Design review of a minibinder against a Nitrososphaera ester cyclase

The binder covered a largely hydrophobic sheet on the ester cyclase from Nitrososphaera sp., along with neighboring loops and part of a helix. It was a 73-residue minibinder that laid two helices across this surface. All structures and binding effects described here came from computation, not experiment.

Target sequence: MSSQFGPAVKRAIDAFNNPADRTGYFGLYDQNVVLHGFPAGLPPGIEGLKAFYAGLWKAFPDCRLELSNVVTQGDRVATMYTFRATHRGEFMGVPATGRRVEVTGMTILRFVGDRCVERWDVADMLSLMQQIGPK

Starting binder sequence: SSFSFYLKNVARNAKKTLKLFEEIIPDQLDPDEAEIVKEMAKMLLNNNKELLKEFPKSSDDDDDDDDDFSSSS

The two are predicted to dock like this:
């Protein structure tokens, strides 16, 4: 990763991937970050992001995130990602299944300085449903 | 259900997000990498659209008929 945003993104992903304490992940984001592709009804700003990931990490306590094909254009970083975990808690109304999941997606981050102020996310929710849903 | 509501929101945002990827990707990747990213973007869009078909339409089902993501190549 050869962009000015590389160190900040790396620190965030390393924190995301530390199951003992993932909260350093939020250091990537501005307090008033605008989120697209997240559930409706979350609080605005970073509190919405924290609420979402609190639920995600509770449901998938061993999760890891891997980024690939990272590109930077101006103040934006675009990347593909792979999320890998075991489904050990309720997620979006689906009780724990004990199954391994692998979910891909894409995200765009817009920066002011070294803080992300806006994020667009698309996850493969069909694949997730097929992995944790009823046969 | 809450799951249905979440999925509708994700799918509606997928088109907008993938349009932004189209604007970024052609300038930044070599042709082989750009093809991989474009194929993933198409798969994500199709999978989210397919998932929306699993849920009955509601009174708030305004379809954006603006599907002209025709390639700007």

Each candidate was built from, and compared with, the parent sequence, meaning the best binder up to that point.

The first candidate was F3Y+F21V+E33D+L44I. Binder Phe3 had rested on target Met92 and Met129, Phe21 and Leu44 on the sheet around target Met106, and Glu33 had grazed target Asn69. Predicted affinity was lower, and no reliable pose emerged. Shrinking Phe21 or reshaping Leu44 may have loosened the packing.

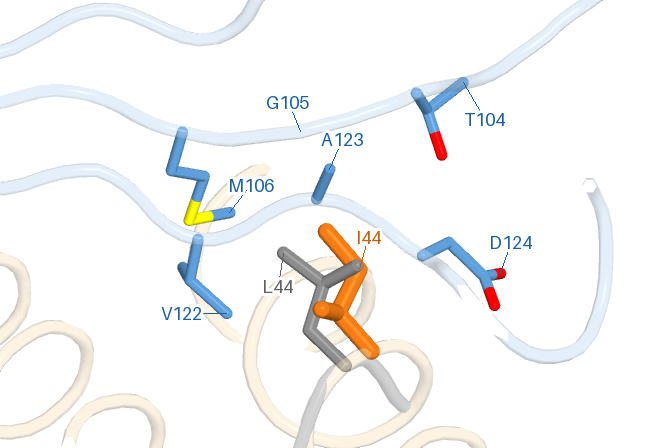
L44I, with the old side chain in gray, the new in orange, and target residues including Met106, Val122 and Asp124 in blue. Here and below, any dashes link polar atoms that lie close in one sampled model; some don't hold up in repeat predictions, and the text doesn't count them.

N13F+L18N+L44W changed binder Asn13, which lay on target Gly37, and Leu18 and Leu44, both near target Met106 and Val122. It scored below the parent sequence and could not be placed with confidence. Tryptophan may have crowded the sheet, and asparagine generally favors helices less than leucine does.

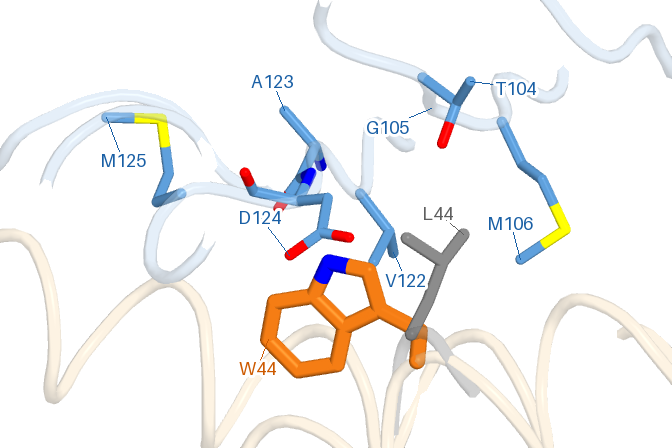
L44W beside target Met106, Val122 and Asp124.

F3L+I24Y+L29R altered binder Phe3 on target Met92, Ile24 on target Arg76, Ala78 and Ile108, and Leu29 on target Val71. The result was a predicted loss, with no dependable structure to explain it.

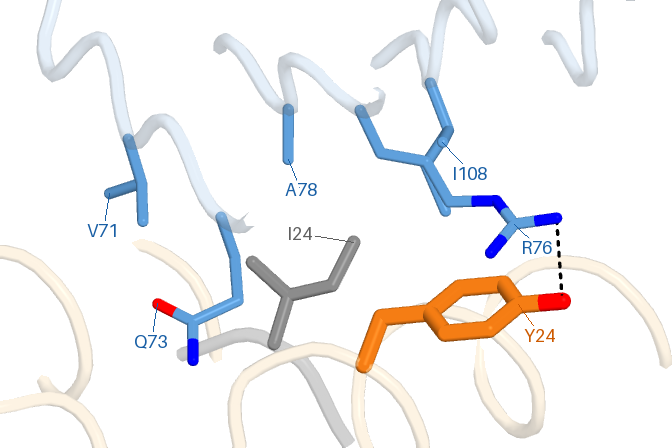
I24Y beside target Arg76, Ala78 and Ile108.

In V10Q+N13S+I24W, binder Val10 had only skimmed target Gly37, Ala123 and Met125, while Asn13 had touched Gly37 and Ile24 the patch around target Ala78. The modelled interaction became much stronger, and this became the parent sequence. Gln10 hydrogen-bonded to the Gly37 backbone and met target Phe38, Pro39 and Met125. Trp24 lay against target Arg76 and Ile108, while Ser13 made little contact. Longer reach at positions 10 and 24 probably helped, though neither was tested alone.

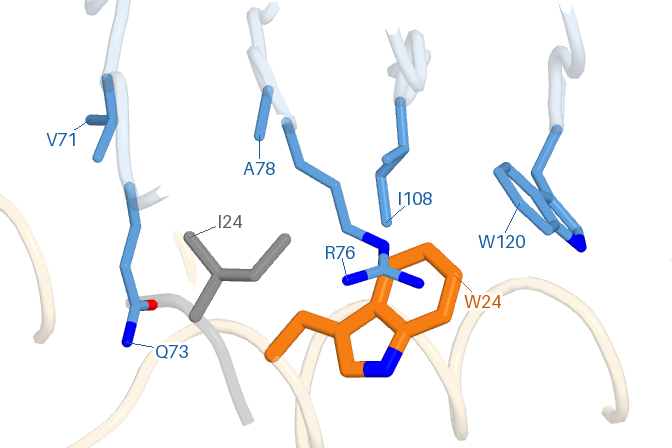
I24W beside target Arg76, Ala78 and Ile108.

F3M+Q10K+L18M+E33W replaced binder Phe3, now nestled around target Met92 and Met129, Gln10 at target Gly37, Leu18 on target Val122, and the unengaged Glu33. Predicted affinity was far lower, and the pose was uncertain. Losing the glutamine amide or the Phe3 ring could have contributed.

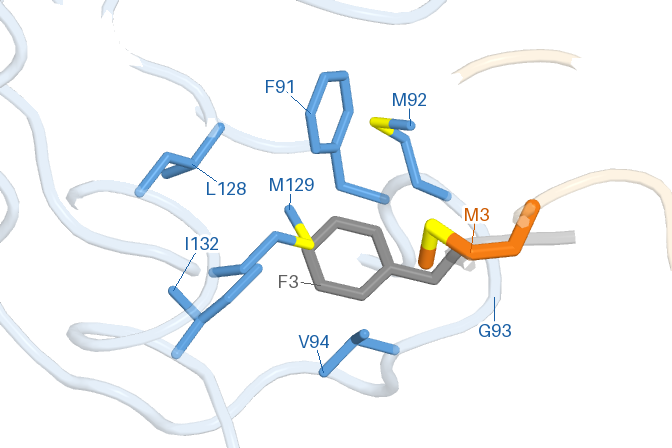
F3M beside target Met92, Val94 and Met129.

L7R+M40W+L44F+E50P involved binder Leu7 on target Met125 and Met129, Met40 and Leu44 on target Met106, and Glu50, marginally at target Leu126. A large predicted loss followed, without a trustworthy pose. A charge among methionines, extra bulk on the sheet and a proline within a helix were all plausible causes.

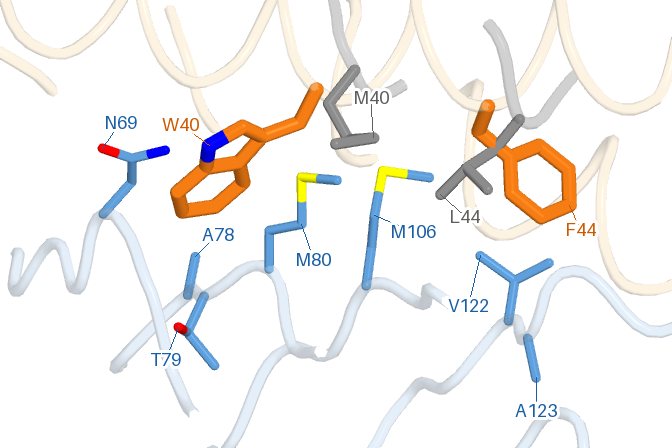
M40W and L44F beside target Met80, Met106 and Val122.

L29F+L44F+L51I exchanged three binder leucines that had touched target Val71, Met106 and the Met125 helix, respectively. It scored far below the parent sequence and gave no clear binding mode. All three stayed hydrophobic, which suggested a problem of shape.

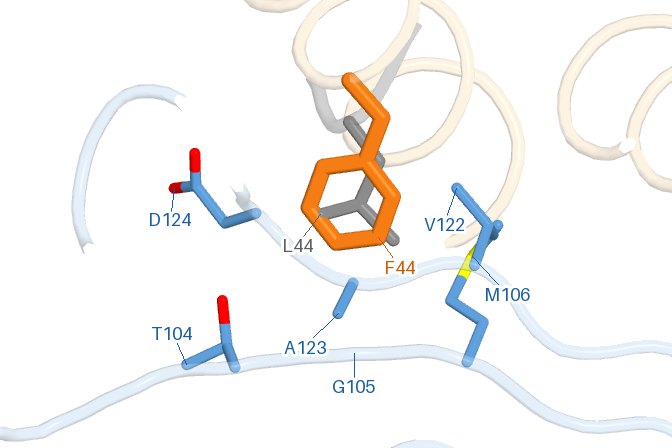
L44F beside target Gly105, Met106 and Asp124.

F21Y+W24I+M43K changed binder Phe21 and Trp24, which shared target Ile108, and Met43, which brushed target Thr104. The modelled interaction weakened. Tyr21 hydrogen-bonded to the backbone of target Thr79 and Met80, Lys43 stayed peripheral, and Ile24 met target Gln73 and Ala78 instead of Arg76 and Ile108. The new bonds apparently did not repay the cost of burying a hydroxyl or removing the large ring.

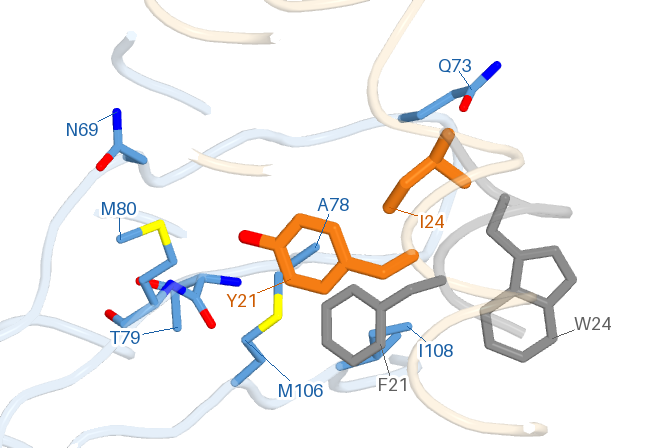
F21Y and W24I beside target Ala78, Thr79, Met80 and Ile108.

F3L+Q10W+L18M+L44F replaced binder Phe3 at target Met92, Gln10 at target Gly37, and two leucines facing the sheet. It was predicted to destabilize the complex greatly, and its placement was unresolved. Disturbing Gln10 and Leu44 together may have been costly.

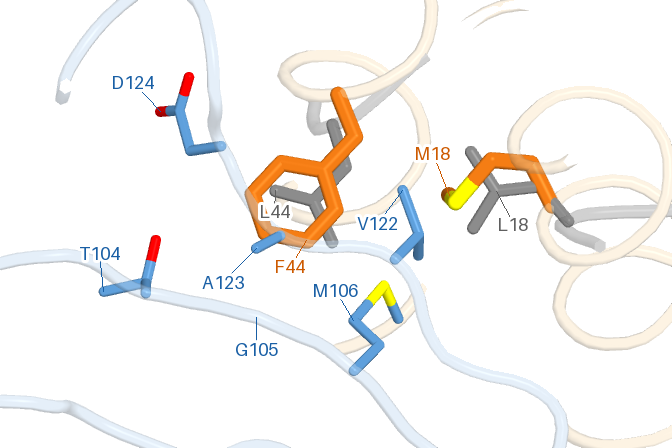
L44F and L18M beside target Met106, Val122 and Asp124.

In Y6F+T17I+L20F+E33K, binder Tyr6 had touched target Pro39, Phe91, Met92 and Met125, Thr17 and Leu20 had shared target Trp120, and Glu33 had no steady partner. Predicted affinity was higher, and all four replacements were carried forward. Phe6 added target Gly37 and Phe38, Ile17 and Phe20 both covered target Ile108 and Trp120, and Lys33 reached target Val71. Fuller hydrophobic coverage was the likely benefit.

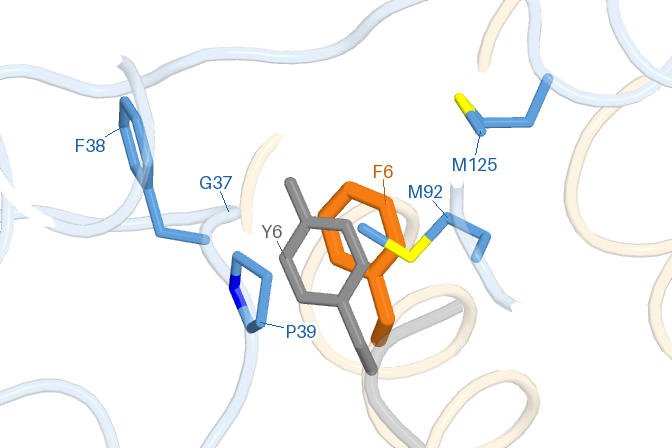
Y6F beside target Gly37, Phe38 and Pro39, with the old binder overlaid on the new pose.

F21L+D30E+M40F altered binder Phe21 on target Ala78 and Met106, the free loop residue Asp30, and Met40 on target Met80 and Met106. It brought a predicted gain and became the parent sequence. Phe40 kept both partners and extended to target Thr104 and Gly105, whereas Leu21 and Glu30 made only faint contact. A flat ring may suit the open surface over glycine, and a smaller residue 21 may have let binder Trp24 settle onto Ala78 and Ile108.

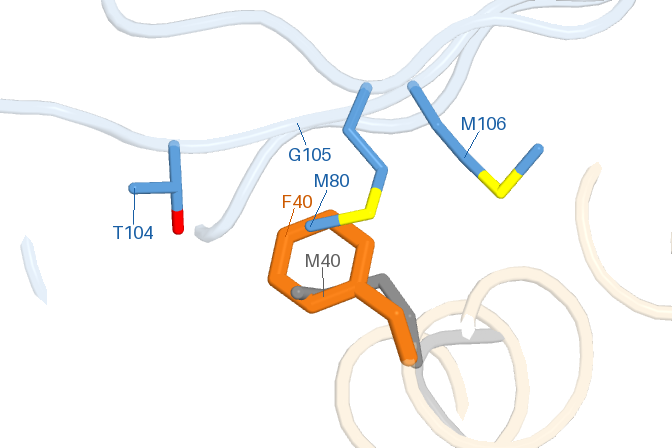
M40F beside target Met80, Thr104, Gly105 and Met106.

N9H+I17V+A41G+N47S changed binder Asn9 and Asn47, hydrogen-bonded to target Phe38 and Asp124 respectively, Ile17 on target Met106, Ile108 and Trp120, and Ala41 near Met106. This candidate scored below the parent sequence. His9 lost the hydrogen bond, Val17 lost Met106 and Ile108, and Ser47 kept its bond but not its packing. The thinner interface probably mattered, and Gly41 may have softened its helix.

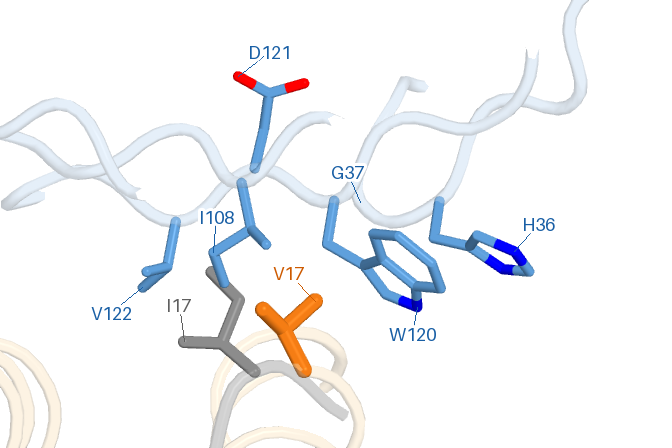
I17V beside target Ile108, Trp120 and Val122, with the old binder overlaid on the new pose.

F6L+K33H+V37A replaced binder Phe6, between the target's Gly37 loop, Met92 and Met125, and Lys33 and Val37, both on target Asn69. Predicted affinity fell. Leu6 no longer reached Gly37 or Met125, and binder His33 and Ala37 hardly met the target, suggesting that the shorter side chains left gaps.

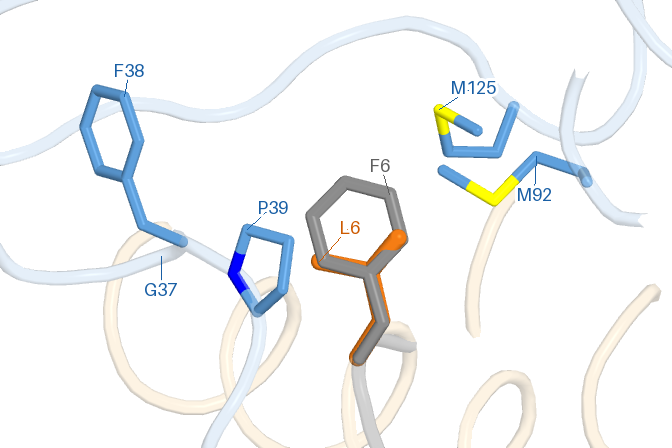
F6L beside target Phe38, Pro39 and Met92.

F6Q+S13H+F20L+L44A involved the same Phe6 site, binder Ser13, now bonded to the target Asp121 backbone, and Phe20 and Leu44 on the sheet. The modelled interaction was much weaker. Gln6 held only target Pro39 and Met92, His13 lost the bond, and Ala44 retained only target Asp124. Leu20 kept its partners, so the other three replacements seemed likelier causes.

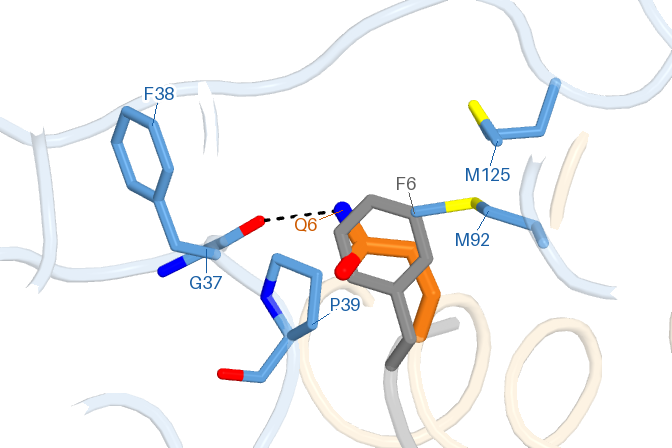
F6Q beside target Pro39, Met92 and Met125.

F6Y+Q28E+E50D+L51V changed binder Phe6 by target Pro39, Gln28, hydrogen-bonded to target Thr72 and Gln73, and Glu50 and Leu51 by target Leu126. The outcome was a predicted loss. Tyr6 preserved the ring's contacts, but Glu28 and Asp50 had no steady partners, and Val51 lost target Met125 and Met129. Positions 28 and 51 offered the readiest explanation.

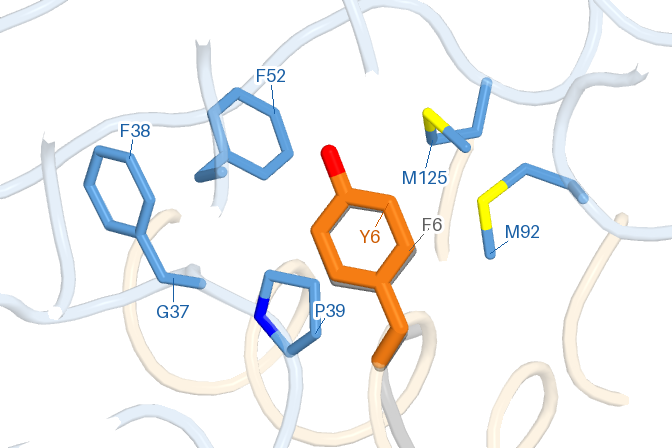
F6Y beside target Pro39, Phe52 and Met92.

F6I+Q10W+S13H replaced binder Phe6 on the target's Gly37 loop, plus Gln10 and Ser13, which between them bonded to the backbone of target Gly37, Ala123 and Asp121. It scored far below the parent sequence. The binder shifted, with Trp10 taking over much of the former Phe6 site, Ile6 touching only target Met92, and His13 disengaged. The new packing apparently could not make up for the lost hydrogen bonds.

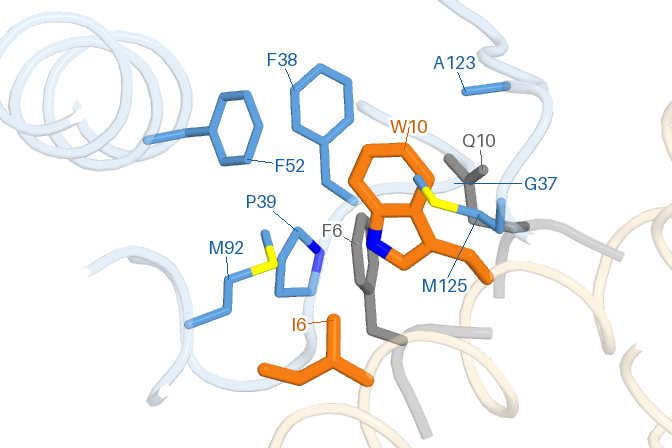
Q10W and F6I beside target Pro39, Phe52, Met92 and Met125.

F6H+L21F+A34I+M43F altered binder Phe6 on that loop and Leu21, Ala34 and Met43, which grazed target Ala78, Val71 and Asp124, respectively. It was predicted to destabilize the complex. His6 bonded to the target Gly37 backbone but lost Met125. Phe21 and Ile34 added packing, while binder Gln28 lost target Val71 and Thr72, perhaps because the added bulk displaced its loop.

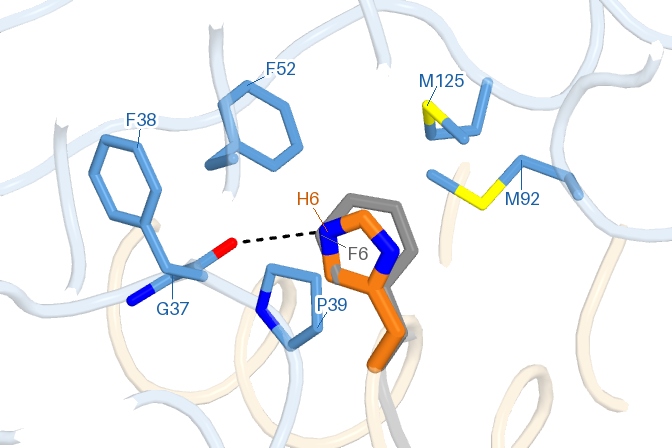
F6H beside target Gly37, Pro39 and Met125.

In F3Y+K33Q+I36T+V37I, binder Phe3 had lain among target Met92, Met125 and Met129, and the other three residues near target Asn69. Predicted affinity was lower. Tyr3 bonded to the target Gly93 backbone but left Met125 and Met129. The other replacements all touched the sheet, yet binder Gln28 lost its hydrogen bonds. Either loss could have contributed.

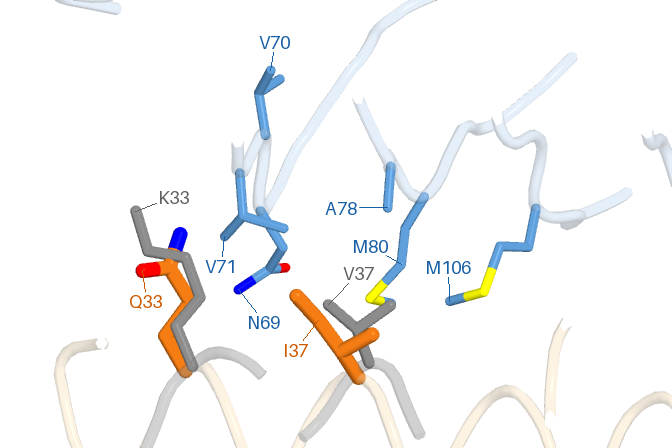
V37I and K33Q beside target Asn69, Val71 and Met106.

W24M+D27L+F40W changed binder Trp24, spread from target Val71 to Ile108, Asp27 near target Gln73, and Phe40 over target Gly105. The modelled interaction got weaker. Leu27 packed against Gln73, but Met24 lost Val71 and Ile108, and Trp40 lost target Gly105 and Met106. Methionine was probably too slender for one site and tryptophan too bulky for the other.

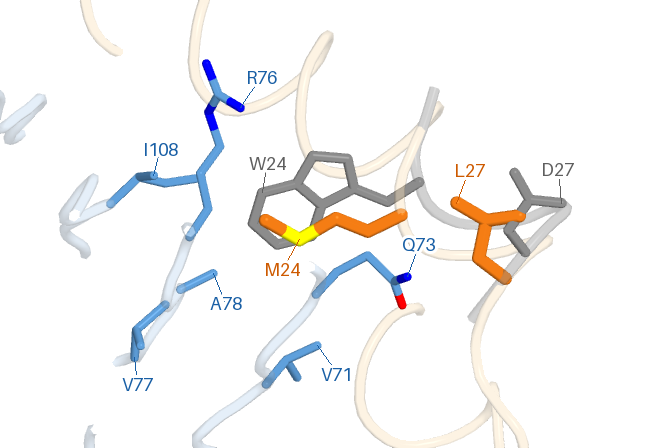
W24M and D27L beside target Gln73, Arg76 and Ala78.

The best design combined V10Q+N13S+I24W, Y6F+T17I+L20F+E33K and F21L+D30E+M40F. Its predicted affinity was far higher than that of the start, and its interface was modelled with confidence.

Final binder sequence: SSFSFFLKNQARSAKKILKFLEEWIPDQLEPDKAEIVKEFAKMLLNNNKELLKEFPKSSDDDDDDDDDFSSSS

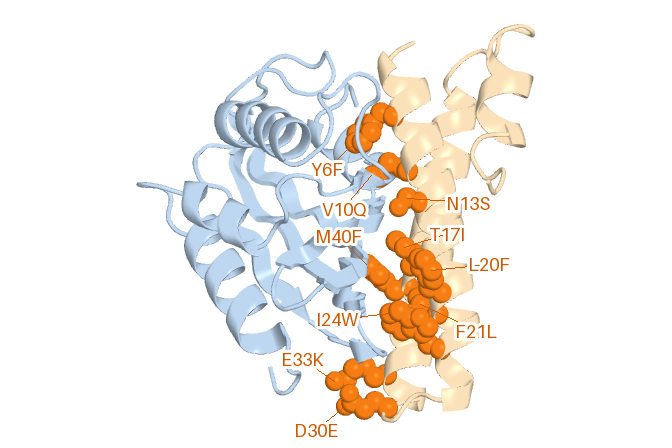
The final complex, with the target pale blue, the binder pale orange, and side chains that differ from the start as orange spheres.

The predictions favored close hydrophobic coverage of the sheet, with neutral polar side chains bonding to exposed backbone. Because replacements always came in groups, preferences at single positions remained inferences. On the binder's first helix, they favored Phe3 among the target methionines, Phe6 against the target's Gly37 loop, Ile17 and Phe20 over target Ile108 and Trp120, and Trp24 by target Arg76. On the second, they favored Val37, Phe40 and Leu44 around target Met106, and Leu51 against the target's Met125 helix. Binder Asn9, Gln10, Ser13, Gln28, Asn47 and Asn48 supplied the hydrogen bonds.

The predictions argued against trimming those hydrophobic side chains, putting charge or bulk at position 10, and trading packing for an extra hydrogen bond. Size also appeared to have limits: both candidates with tryptophan at binder position 40 scored below their parent sequence, as did every candidate that replaced Leu44.